# An antibody Fv against a YokE-like PH domain

We start with an antibody Fv modelled against a YokE-like PH domain-containing protein from Bacillaceae. It lies across the target's strands, with one light-chain loop reaching over to a helix.

Here is the target: MELERHQYVKFRREMDPINLEQKHIEDVCYVSLYEDKIVTEEQEYKIHQVFDLSYRMLSEEYGFFYLHTSKGVMTLNVKDEPIEFIKKFREVEQK

And here is the starting design: VH: QVQLQQSGAELVRPGTSVKMSCKAAGYTDIVLLIGWIKQRPGHGLEWIGDIANFLDIINYNEKFKVKATLTADTSSVTAYMQLSSLTSEDSAIYYCTRERLDEKVYWGQGTLVTVSA VL: DIVMTQSPSSLAMSVGQKVTLSCKSSQSLLDILNRLNFFAWYQQKPGQSPKMLVYFASKRASGVPDRFIGSGSGTDFTLTISSVQAEDLADYFCQQISPFTSTFGAGTKLELK

Folding the sequences together gives this model.
């Protein structure tokens, strides 16, 4: 059962075929918290592989969300503070 | 591999302006937050500000808000810093960095600015 | 404004000795949600750009020898070099990163006897 989710974005470039200019596309993605795992579009982490979560906003609209994992720090681009996700993670962590 | 390539050394007169560049060679990531850092002998490292123009993100250290202007070219991966009203206090090496708080922080080679009468 | 104070300002050591470098912030770098410090250590050799050694206070950057050990939390941070090598001659800087700003310490110069 999904306990919490938070939106993140992935950016990619496309060539504008009319103007022959690059344009930037935001793909909406979600990171999801479960009792036993955290799931991104790219990878699944067992809850014990995730040591902590932290974030740094760069503006009111964009920031970095850091997953501190056994495989390194994984960084997600977020549009708002992942406050509820972090709080829920810490409730699961205390189990 | 992302590499940051900075423009060449500048020898300039007081009261003029200088504009330097920082290009991310091998760029594959659209979100590129470029920080700028001043280093003078005996004064350590001073953070000037950062920019990700694609996202309309510009942050300045208040100390440098009048001195420095950060811009970026949205069609390439080049960031720029302009320093205005140059004085001898502006003689320094200026670095650009890719700011991400994870292990993949990159530093340019630095741009030496010498302000000489 | 957060002030980062490094000590000592300079240090002379022999190869193989243990070195401990200190960096103290004027304010805690922790808050309610961010339990890990946004804090880094850099090495700068003469004529070169700074190179990150440690990030998040204690995580070694890729390719950094395991003799470099970052520790500390809140206001007090330490970089330990467990057995100094000749190539460790450099300046060492700490950096804090907070929302929308960053500051560096003044540095510690490591010299070999």
């Amino acid at each position: 059962m999904e306990l919490e989710r938070h939106q993140y974005v992935k950016f990619r470039r496309e060539m504008d075929p009319i103007n022959l200019e690059q344009k930037h596309i935001e793909d909406v993605c979600y990171v999801s918290l479960y009792e036993d795992k955290i799931v991104t579009e790219e990878q699944e982490y067992k809850i014990h592989q995730v040591f902590d979560l932290s974030y740094r906003m760069l503006s009111e609209e964009y920031g970095f969300f850091y997953l501190h994992t056994s495989k390194g720090v994984m960084t997600l681009n977020v549009k708002d503070e992942p406050i509820e996700f972090i709080k829920k993670f810490r409730e699961v962590e205390q189990k | 591999q992302v590499q940051l390539q900075q423009s060449g050394a500048e020898l300039v007169r007081p009261g003029t302006s200088v504009k330097m560049s920082c290009k991310a060679a091998g760029y594959t990531d659209i979100v590129l937050l470029i920080g700028w850092i001043k280093q003078r002998p005996g004064h350590g490292l001073e953070w000037i500000g950062d920019i990700a123009n694609f996202l309309d993100i510009i942050n300045y250290n208040e100390k440098f808000k009048v001195k420095a202007t950060l811009t970026a070219d949205t069609s390439s991966v080049t960031a720029y810093m302009q320093l205005s009203s140059l004085t001898s206090e502006d003689s320094a090496i200026y670095y650009c960095t890719r700011e991400r708080l994870d292990e993949k922080v990159y530093w340019g080679q630095g741009t030496l600015v010498t302000v000489s009468a | 404004d957060i002030v980062m104070t490094q000590s000592p300002s300079s240090l002379a050591m022999s190869v193989g000795q243990k070195v401990t470098l200190s960096c103290k912030s004027s304010q805690s770098l922790l808050d309610i949600l961010n339990r890990l410090n946004f804090f880094a250590w850099y090495q700068q050799k003469p004529g070169q750009s700074p190179k990150m050694l440690v990030y998040f206070a204690s995580k070694r950057a890729s390719g950094v020898p395991d003799r470099f050990i970052g520790s500390g939390s809140g206001t007090d941070f330490t970089l330990t070099i467990s057995s100094v090598q000749a190539e460790d001659l450099a300046d060492y800087f700490c950096q804090q990163i907070s929302p929308f700003t960053s500051t560096f310490g003044a540095g510690t110069k490591l010299e070999l006897k």

Residues are numbered sequentially along each chain. On the heavy-chain side, CDR-H1 and CDR-H2 gather around target Phe11, His24 and Leu58, while CDR-H3 covers target Arg56, Tyr66, Val73 and Thr75. Light-chain CDR-L1 spans from target Asp52 and Tyr55 to the helix carrying Arg90 and Glu93.

Every structure here is a computed model, and every binding effect is predicted from such models rather than measured. We compare each candidate with the parent sequence, meaning the best design so far.

## CDR-H2 and CDR-L1

Our first candidate combines heavy-chain F54Q and L55T. According to the prediction, they make the binder far worse at holding the target. In the parent sequence, both residues lean on target Phe11, with Phe54 also meeting target His24 and Leu55 meeting target Tyr62. Polar replacements plausibly cover this aromatic patch poorly, but the candidate cannot be placed reliably, and we cannot separate the mutations.

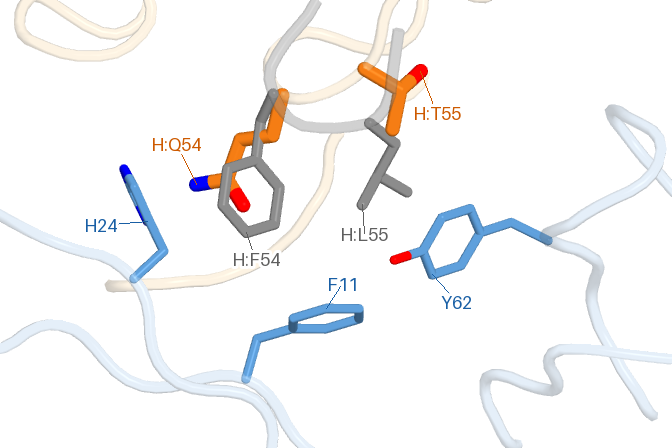
Heavy-chain F54Q and L55T are laid onto the parent pose by target Phe11, His24 and Tyr62, with old side chains gray, new ones orange and target residues blue. In every panel, a dashed line is a polar contact in that particular model; the text counts only contacts that most of the models share.

With light-chain R35G and T101S introduced, predicted affinity falls sharply. Arg35 forms salt bridges with target Asp52 and Glu93, despite lying against the like-charged target Arg90, whereas Thr101 only grazes target Arg56. Losing the arginine seems the likelier cause, though we have no trustworthy pose to check.

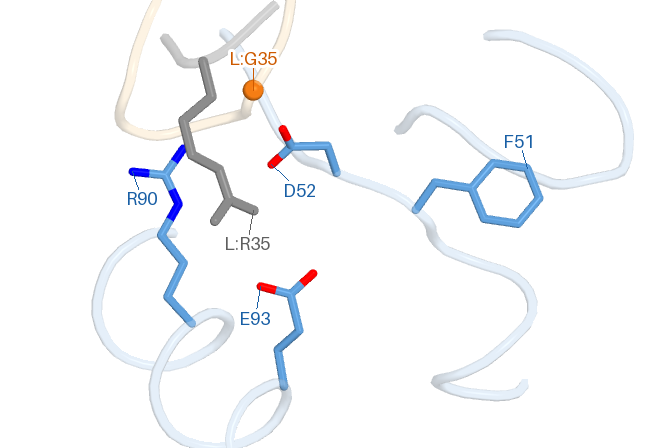
Light-chain R35G is overlaid on the parent pose near target Asp52, Arg90 and Glu93.

Next come light-chain I32V and N34Y, which are predicted to hinder binding severely. Ile32 hydrogen-bonds to target Arg90 through its backbone, as valine could too. Asn34 rests against target Ser54 and hydrogen-bonds to the backbone of target Tyr55. A bulky tyrosine may not fit so close to the strand, but the new arrangement is uncertain.

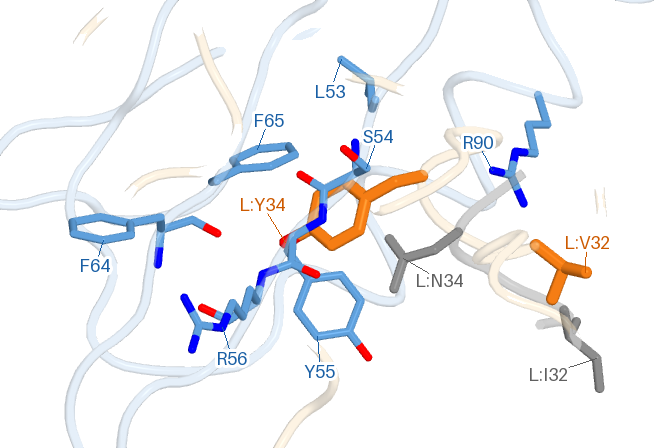
Light-chain I32V and N34Y are set on the parent pose beside target Ser54, Tyr55 and Arg90.

Benchmarked against the parent sequence, the light-chain I32K and R35G candidate ranks far lower for predicted binding. Again there is no dependable pose. Lysine could retain the backbone bond to target Arg90, but glycine cannot bridge to target Asp52 or Glu93. Both candidates carrying R35G fare badly, which implicates it without isolating it.

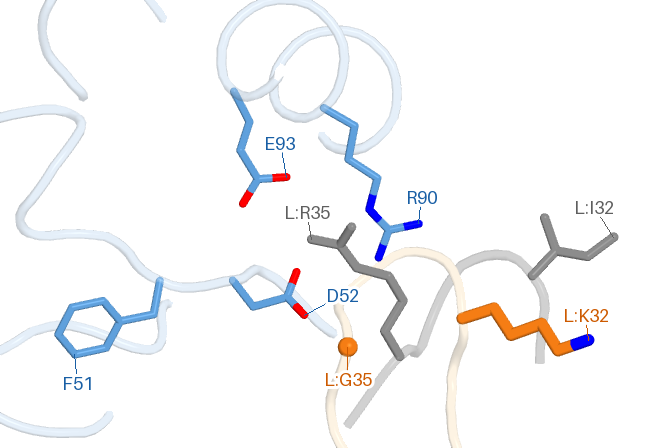
Light-chain I32K and R35G appear on the parent pose with target Asp52, Arg90 and Glu93.

## The loops over the target's strands

Now take heavy-chain F54Q with D102T. The prediction says they leave the binder worse at holding the target. In the parent sequence, Asp102 touches target Val73 and hydrogen-bonds to target Thr75, while Phe54 covers target Phe11 and His24. Separate patches change at once and the pose is unresolved, so either could be responsible.

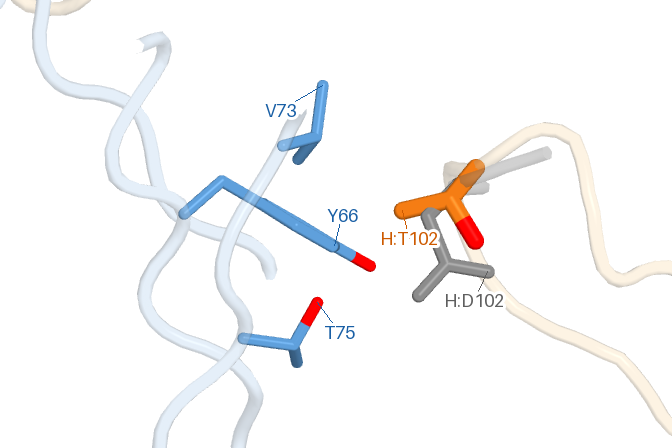
Heavy-chain D102T is laid onto the parent pose near target Tyr66, Val73 and Thr75.

With heavy-chain D29E alone, computed affinity drops steeply. Asp29 has no persistent contact with the target in this parent, and glutamate keeps its charge while adding just one methylene. The candidate has no reliable placement, and the contacts do not explain the loss.

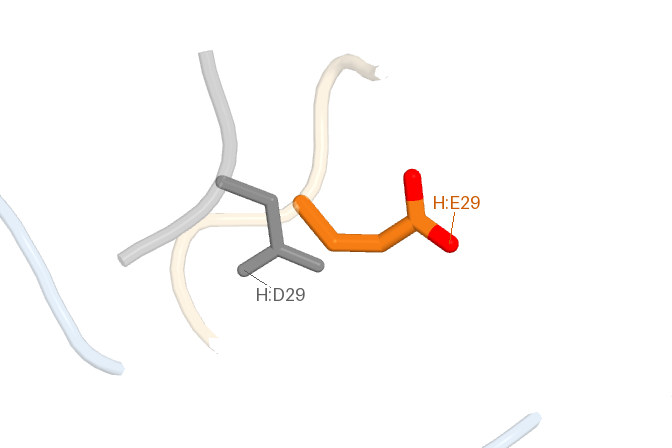
Heavy-chain D29E is shown with no target residue near enough to draw.

For this binder, light-chain F56Y with I97L is expected to hinder binding. Phe56 lies against target Tyr66, His68 and Val73, but the tyrosine merely brushes target Ser54, and Leu97 gives up the isoleucine's contact with target Arg56. Elsewhere, heavy-chain Glu99 gains a salt bridge to target Arg56 and light-chain Leu33 reaches target Ile86, while CDR-H3 loses contacts with target Tyr66 and Thr75. Even conservative mutations can apparently shift the wider interface.

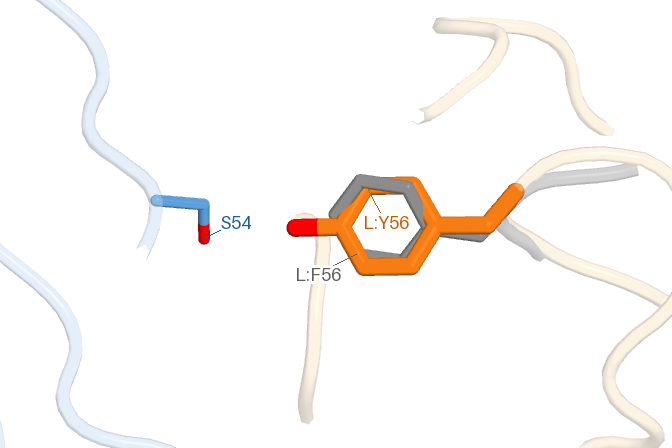
Light-chain F56Y is shown near target Ser54, with the parent laid onto the new pose.

Set against the parent sequence, light-chain L36T with F38R ranks far lower for modelled binding. Leu36 normally meets target Asp52 and His68, and Phe38 meets target Ser54, Arg56 and Tyr66. No convincing pose emerges, but we might infer that packing is lost and that an arginine is unwelcome beside target Arg56.

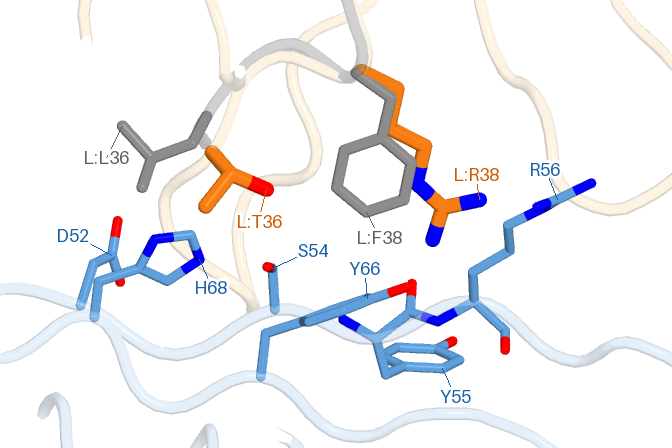
Light-chain L36T and F38R are overlaid on the parent pose among target Asp52, Arg56, Tyr66 and His68.

Now heavy-chain I30D and L101D. According to the prediction, they make the binder better at holding the target. Asp30 gives up the isoleucine's contacts with target Phe11, Arg12, Arg13 and His24, and position 101 moves from target Arg56 and Tyr66 to Val73. Heavy-chain Asp102 lets go of target Val73 and Thr75, and light-chain Ile32 loses its bond to target Arg90.

The gains appear in the neighbours: heavy-chain Asp29 now touches target Arg12 and forms a salt bridge with Arg13, and heavy-chain Glu99 pairs with target Arg56. Acidic loops may suit these arginines, though neither mutation can take the credit alone. Both go forward into the new parent sequence.

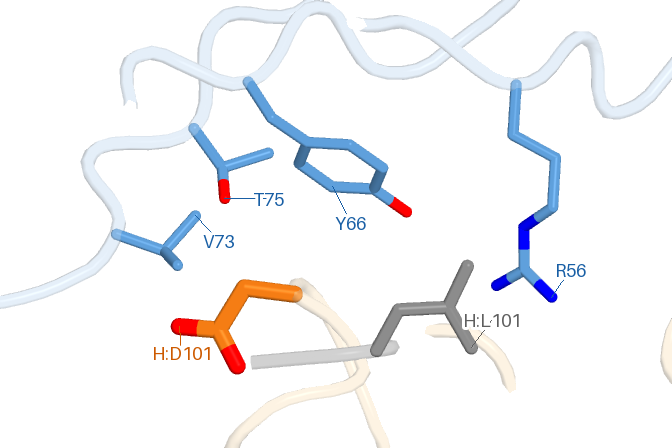
Heavy-chain L101D is shown with target Arg56, Tyr66, Val73 and Thr75.

With heavy-chain D29R and R100K added, predicted affinity falls. Arg29 forfeits the salt bridge to target Arg13 and only skims target Phe11, and heavy-chain Tyr27 also loses Arg13. Arg100 lies against target Phe64 and Thr75, hydrogen-bonding to the Thr75 backbone and to target Asn77, and lysine sustains none of this. Positive charge alone seems insufficient to hold those contacts.

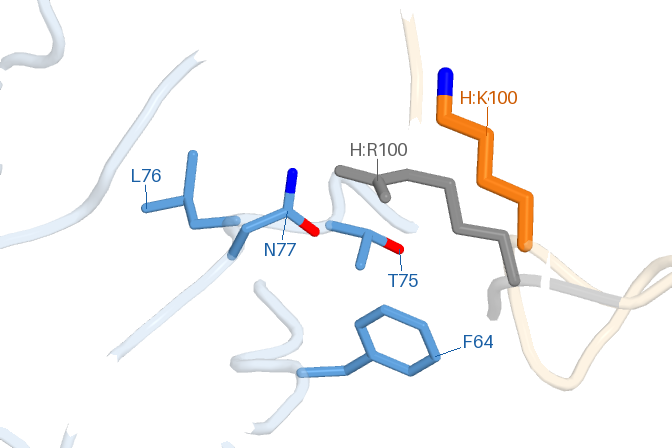
Heavy-chain R100K is shown beside target Phe64, Thr75 and Asn77.

## The target's helix and the strands beside it

Light-chain I32K with K59R is predicted to help binding. In this parent, Ile32 only grazes target Arg90 and Lys59 has no lasting contact. Neither replacement makes a steady contact, and heavy-chain Asp29 slips off target Arg12, so the contacts leave the gain unexplained. We carry both mutations forward.

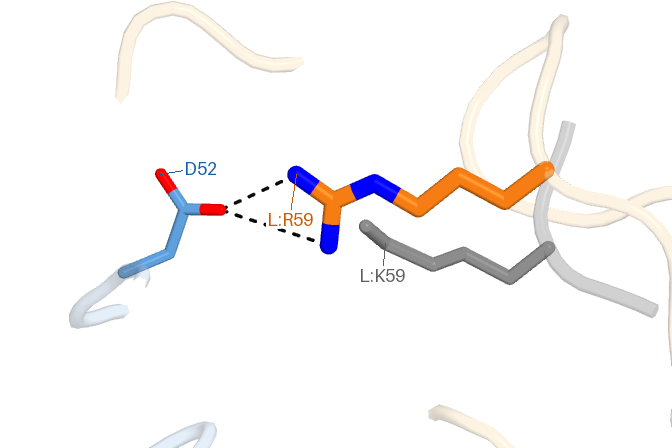
Light-chain K59R is shown with target Asp52.

Compared with this updated parent sequence, light-chain L33Y ranks about equally for predicted binding. Leucine nestles among target Tyr55, Ile83, Ile86 and Lys87. Tyrosine keeps Ile83 and Lys87 and adds a hydrogen bond from its backbone to target Arg90, while light-chain Phe38 picks up target Arg56. It looks like an even trade, and leucine stays.

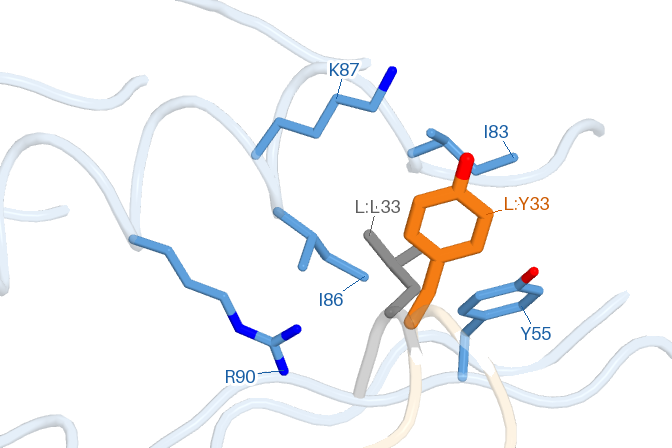
Light-chain L33Y is shown among target Tyr55, Ile83, Ile86, Lys87 and Arg90.

Heavy-chain N59Y and R100Y, by the prediction, make the binder far worse at holding the target. Position 59 keeps its hydrogen bond to the backbone of target Leu58. Tyr100, however, hardly reaches target Thr75, and the arginine's hydrogen bonds to target Tyr66, Thr75 and Asn77 disappear. Light-chain contacts with target His68 and Ser59 go too, although the heavy-chain Thr28 backbone gains a bond to target Arg13. Position 100 is the stronger suspect.

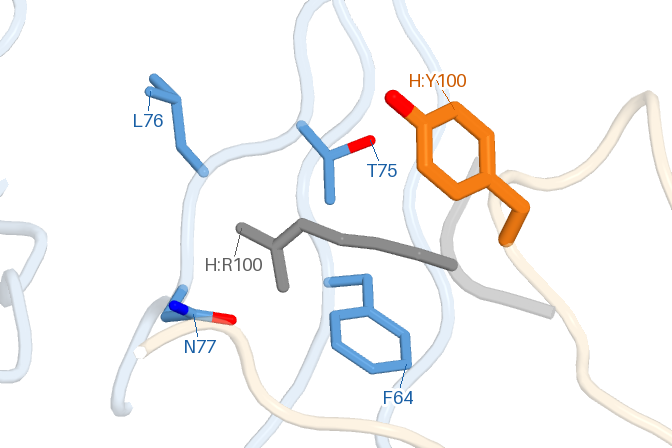
Heavy-chain R100Y is shown near target Phe64, Thr75 and Asn77.

With heavy-chain F54T and light-chain R35D, modelled affinity falls. The threonine keeps target His24 but loses Phe11. The aspartate loses the arginine's salt bridge to target Glu93 and scarcely meets target Arg90, and light-chain Phe56 leaves target His68. Reversing the charge might have relieved repulsion from Arg90, but no replacement salt bridge forms.

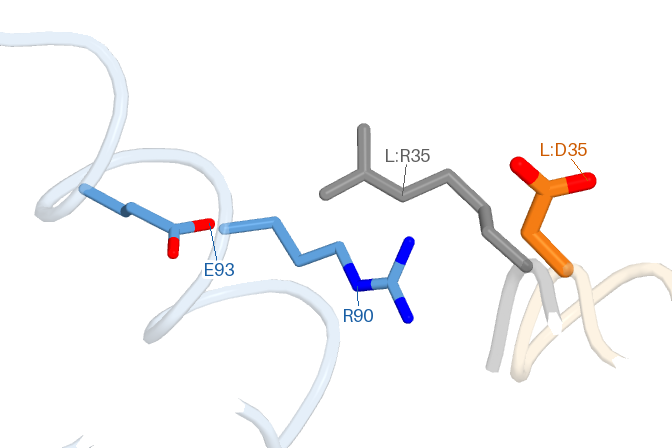
Light-chain R35D is shown with target Arg90 and Glu93.

## The patches around target Val73 and Phe11

For this binder, heavy-chain D102G is predicted to help binding. By now Asp102 only brushes target Tyr66, and glycine makes no regular contact, so no new interaction accounts for the gain. Perhaps removing a charge between heavy-chain Asp101 and Glu103 eases repulsion, or glycine lets the loop relax. This mutation comes alone, so it earns the credit and joins the parent sequence.

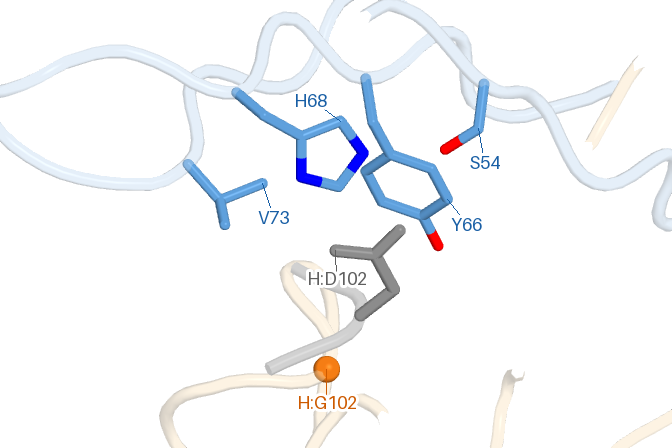
Heavy-chain D102G is shown near target Ser54, Tyr66, His68 and Val73.

Benchmarked against that parent, heavy-chain F54L ranks about the same for computed binding. Leucine touches target Phe11 and His24 just as phenylalanine does, suggesting that an aromatic ring is dispensable here. The parent sequence keeps Phe54.

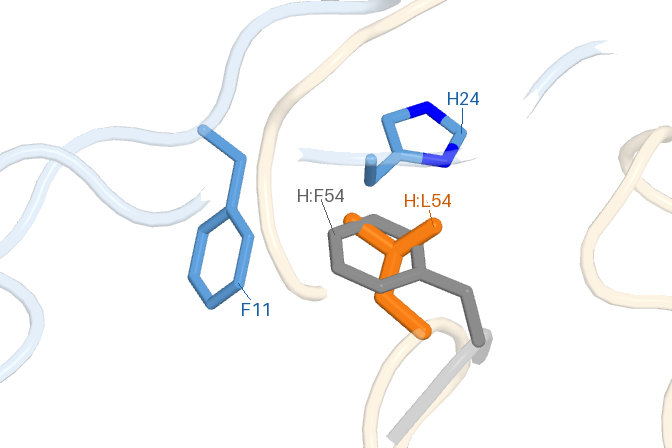
Heavy-chain F54L is shown beside target Phe11 and His24.

Heavy-chain F54K with light-chain R59Y leaves the binder, in the prediction, about as good at holding the target. Lys54 loses target His24 but keeps Phe11, presumably through its hydrocarbon stem. In the current parent, Arg59 both touches and hydrogen-bonds to target His68; tyrosine does the same and adds target Val73. Other light-chain contacts form with target Arg56 and Tyr66, while heavy-chain Arg100 loses target Phe64 and Tyr66. These changes may cancel, and neither mutation is kept.

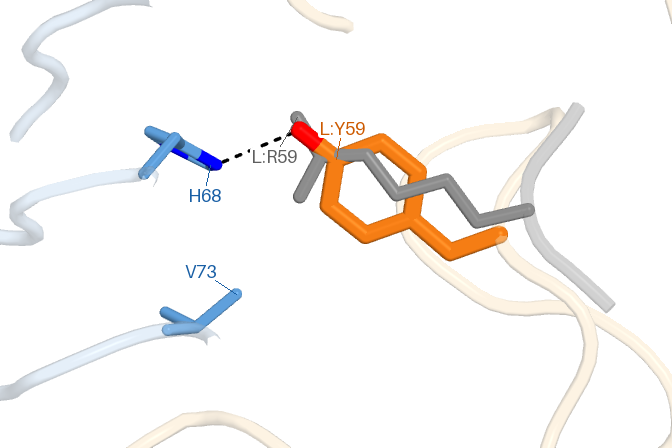
Light-chain R59Y is shown with target His68 and Val73.

With heavy-chain E103F introduced, expected affinity falls. Glu103 only skims target Gly72 and Val73, and phenylalanine finds no stable partner. Nearby, heavy-chain Arg100 loses target Phe64 and its hydrogen bonds to target Tyr66 and Thr75. The glutamate may therefore matter indirectly, by supporting the shape of CDR-H3.

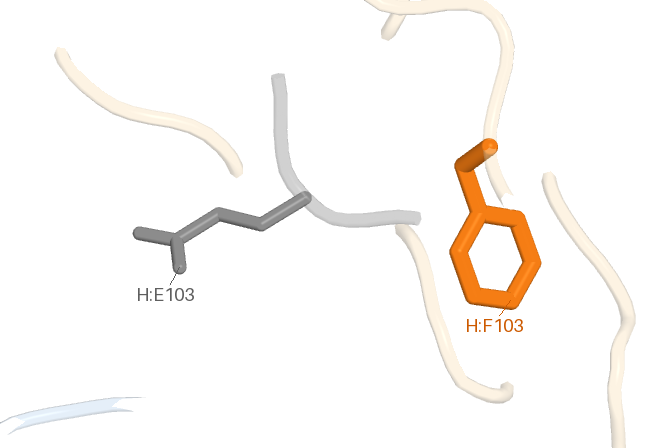
Heavy-chain E103F is shown with the parent laid onto the new pose and no target residue close enough to draw.

## The whole interface

The best design carries heavy-chain I30D, L101D and D102G with light-chain I32K and K59R. Its predicted binding is far better than that of the starting design, and its interface is modelled with confidence.

Here is its sequence: VH: QVQLQQSGAELVRPGTSVKMSCKAAGYTDDVLLIGWIKQRPGHGLEWIGDIANFLDIINYNEKFKVKATLTADTSSVTAYMQLSSLTSEDSAIYYCTRERDGEKVYWGQGTLVTVSA VL: DIVMTQSPSSLAMSVGQKVTLSCKSSQSLLDKLNRLNFFAWYQQKPGQSPKMLVYFASRRASGVPDRFIGSGSGTDFTLTISSVQAEDLADYFCQQISPFTSTFGAGTKLELK

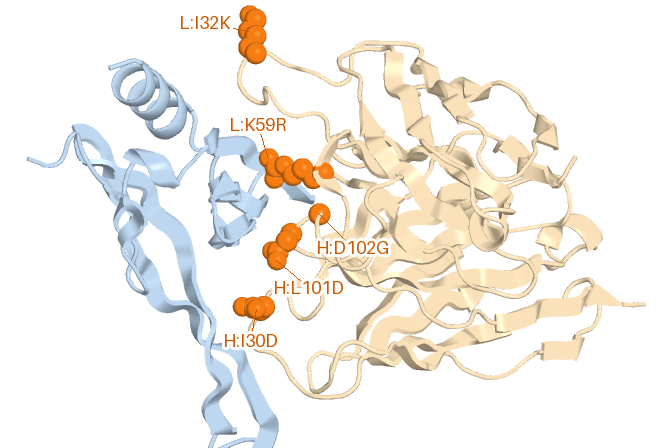
The final complex shows the target in pale blue and the binder in pale orange, with side chains that differ from the start as orange spheres.

So what does this target want? The predictions favor acidic partners for the arginines on its strands: heavy-chain Asp29 for target Arg13, and heavy-chain Glu99 for target Arg56. They also favor arginine at heavy-chain 100, bonding to target Thr75 and Asn77, and at light-chain 35, bridging target Asp52 and Glu93. Every candidate replacing either arginine ranks lower, although each carries another mutation.

Around those charges, the favored design supplies nonpolar cover. Heavy-chain Phe54 and Leu55 sit on target Phe11, where position 54 also accepts leucine and, in one pairing, lysine. Heavy-chain Leu33 and Ile57 and light-chain Phe100 surround target Leu58, though they go untested. Light-chain Leu36, Phe38 and Phe56 cover target His68 and Tyr66, light-chain 33 takes leucine or tyrosine against the helix, and the compact light-chain Asn34 bonds to the target backbone.

The predictions argue against short polar residues over target Phe11, changes to heavy-chain Asp29 and phenylalanine at heavy-chain 103. They prefer glycine to aspartate at heavy-chain 102 in the loop as it now stands, a reminder that a residue can matter while making almost no contact with the target.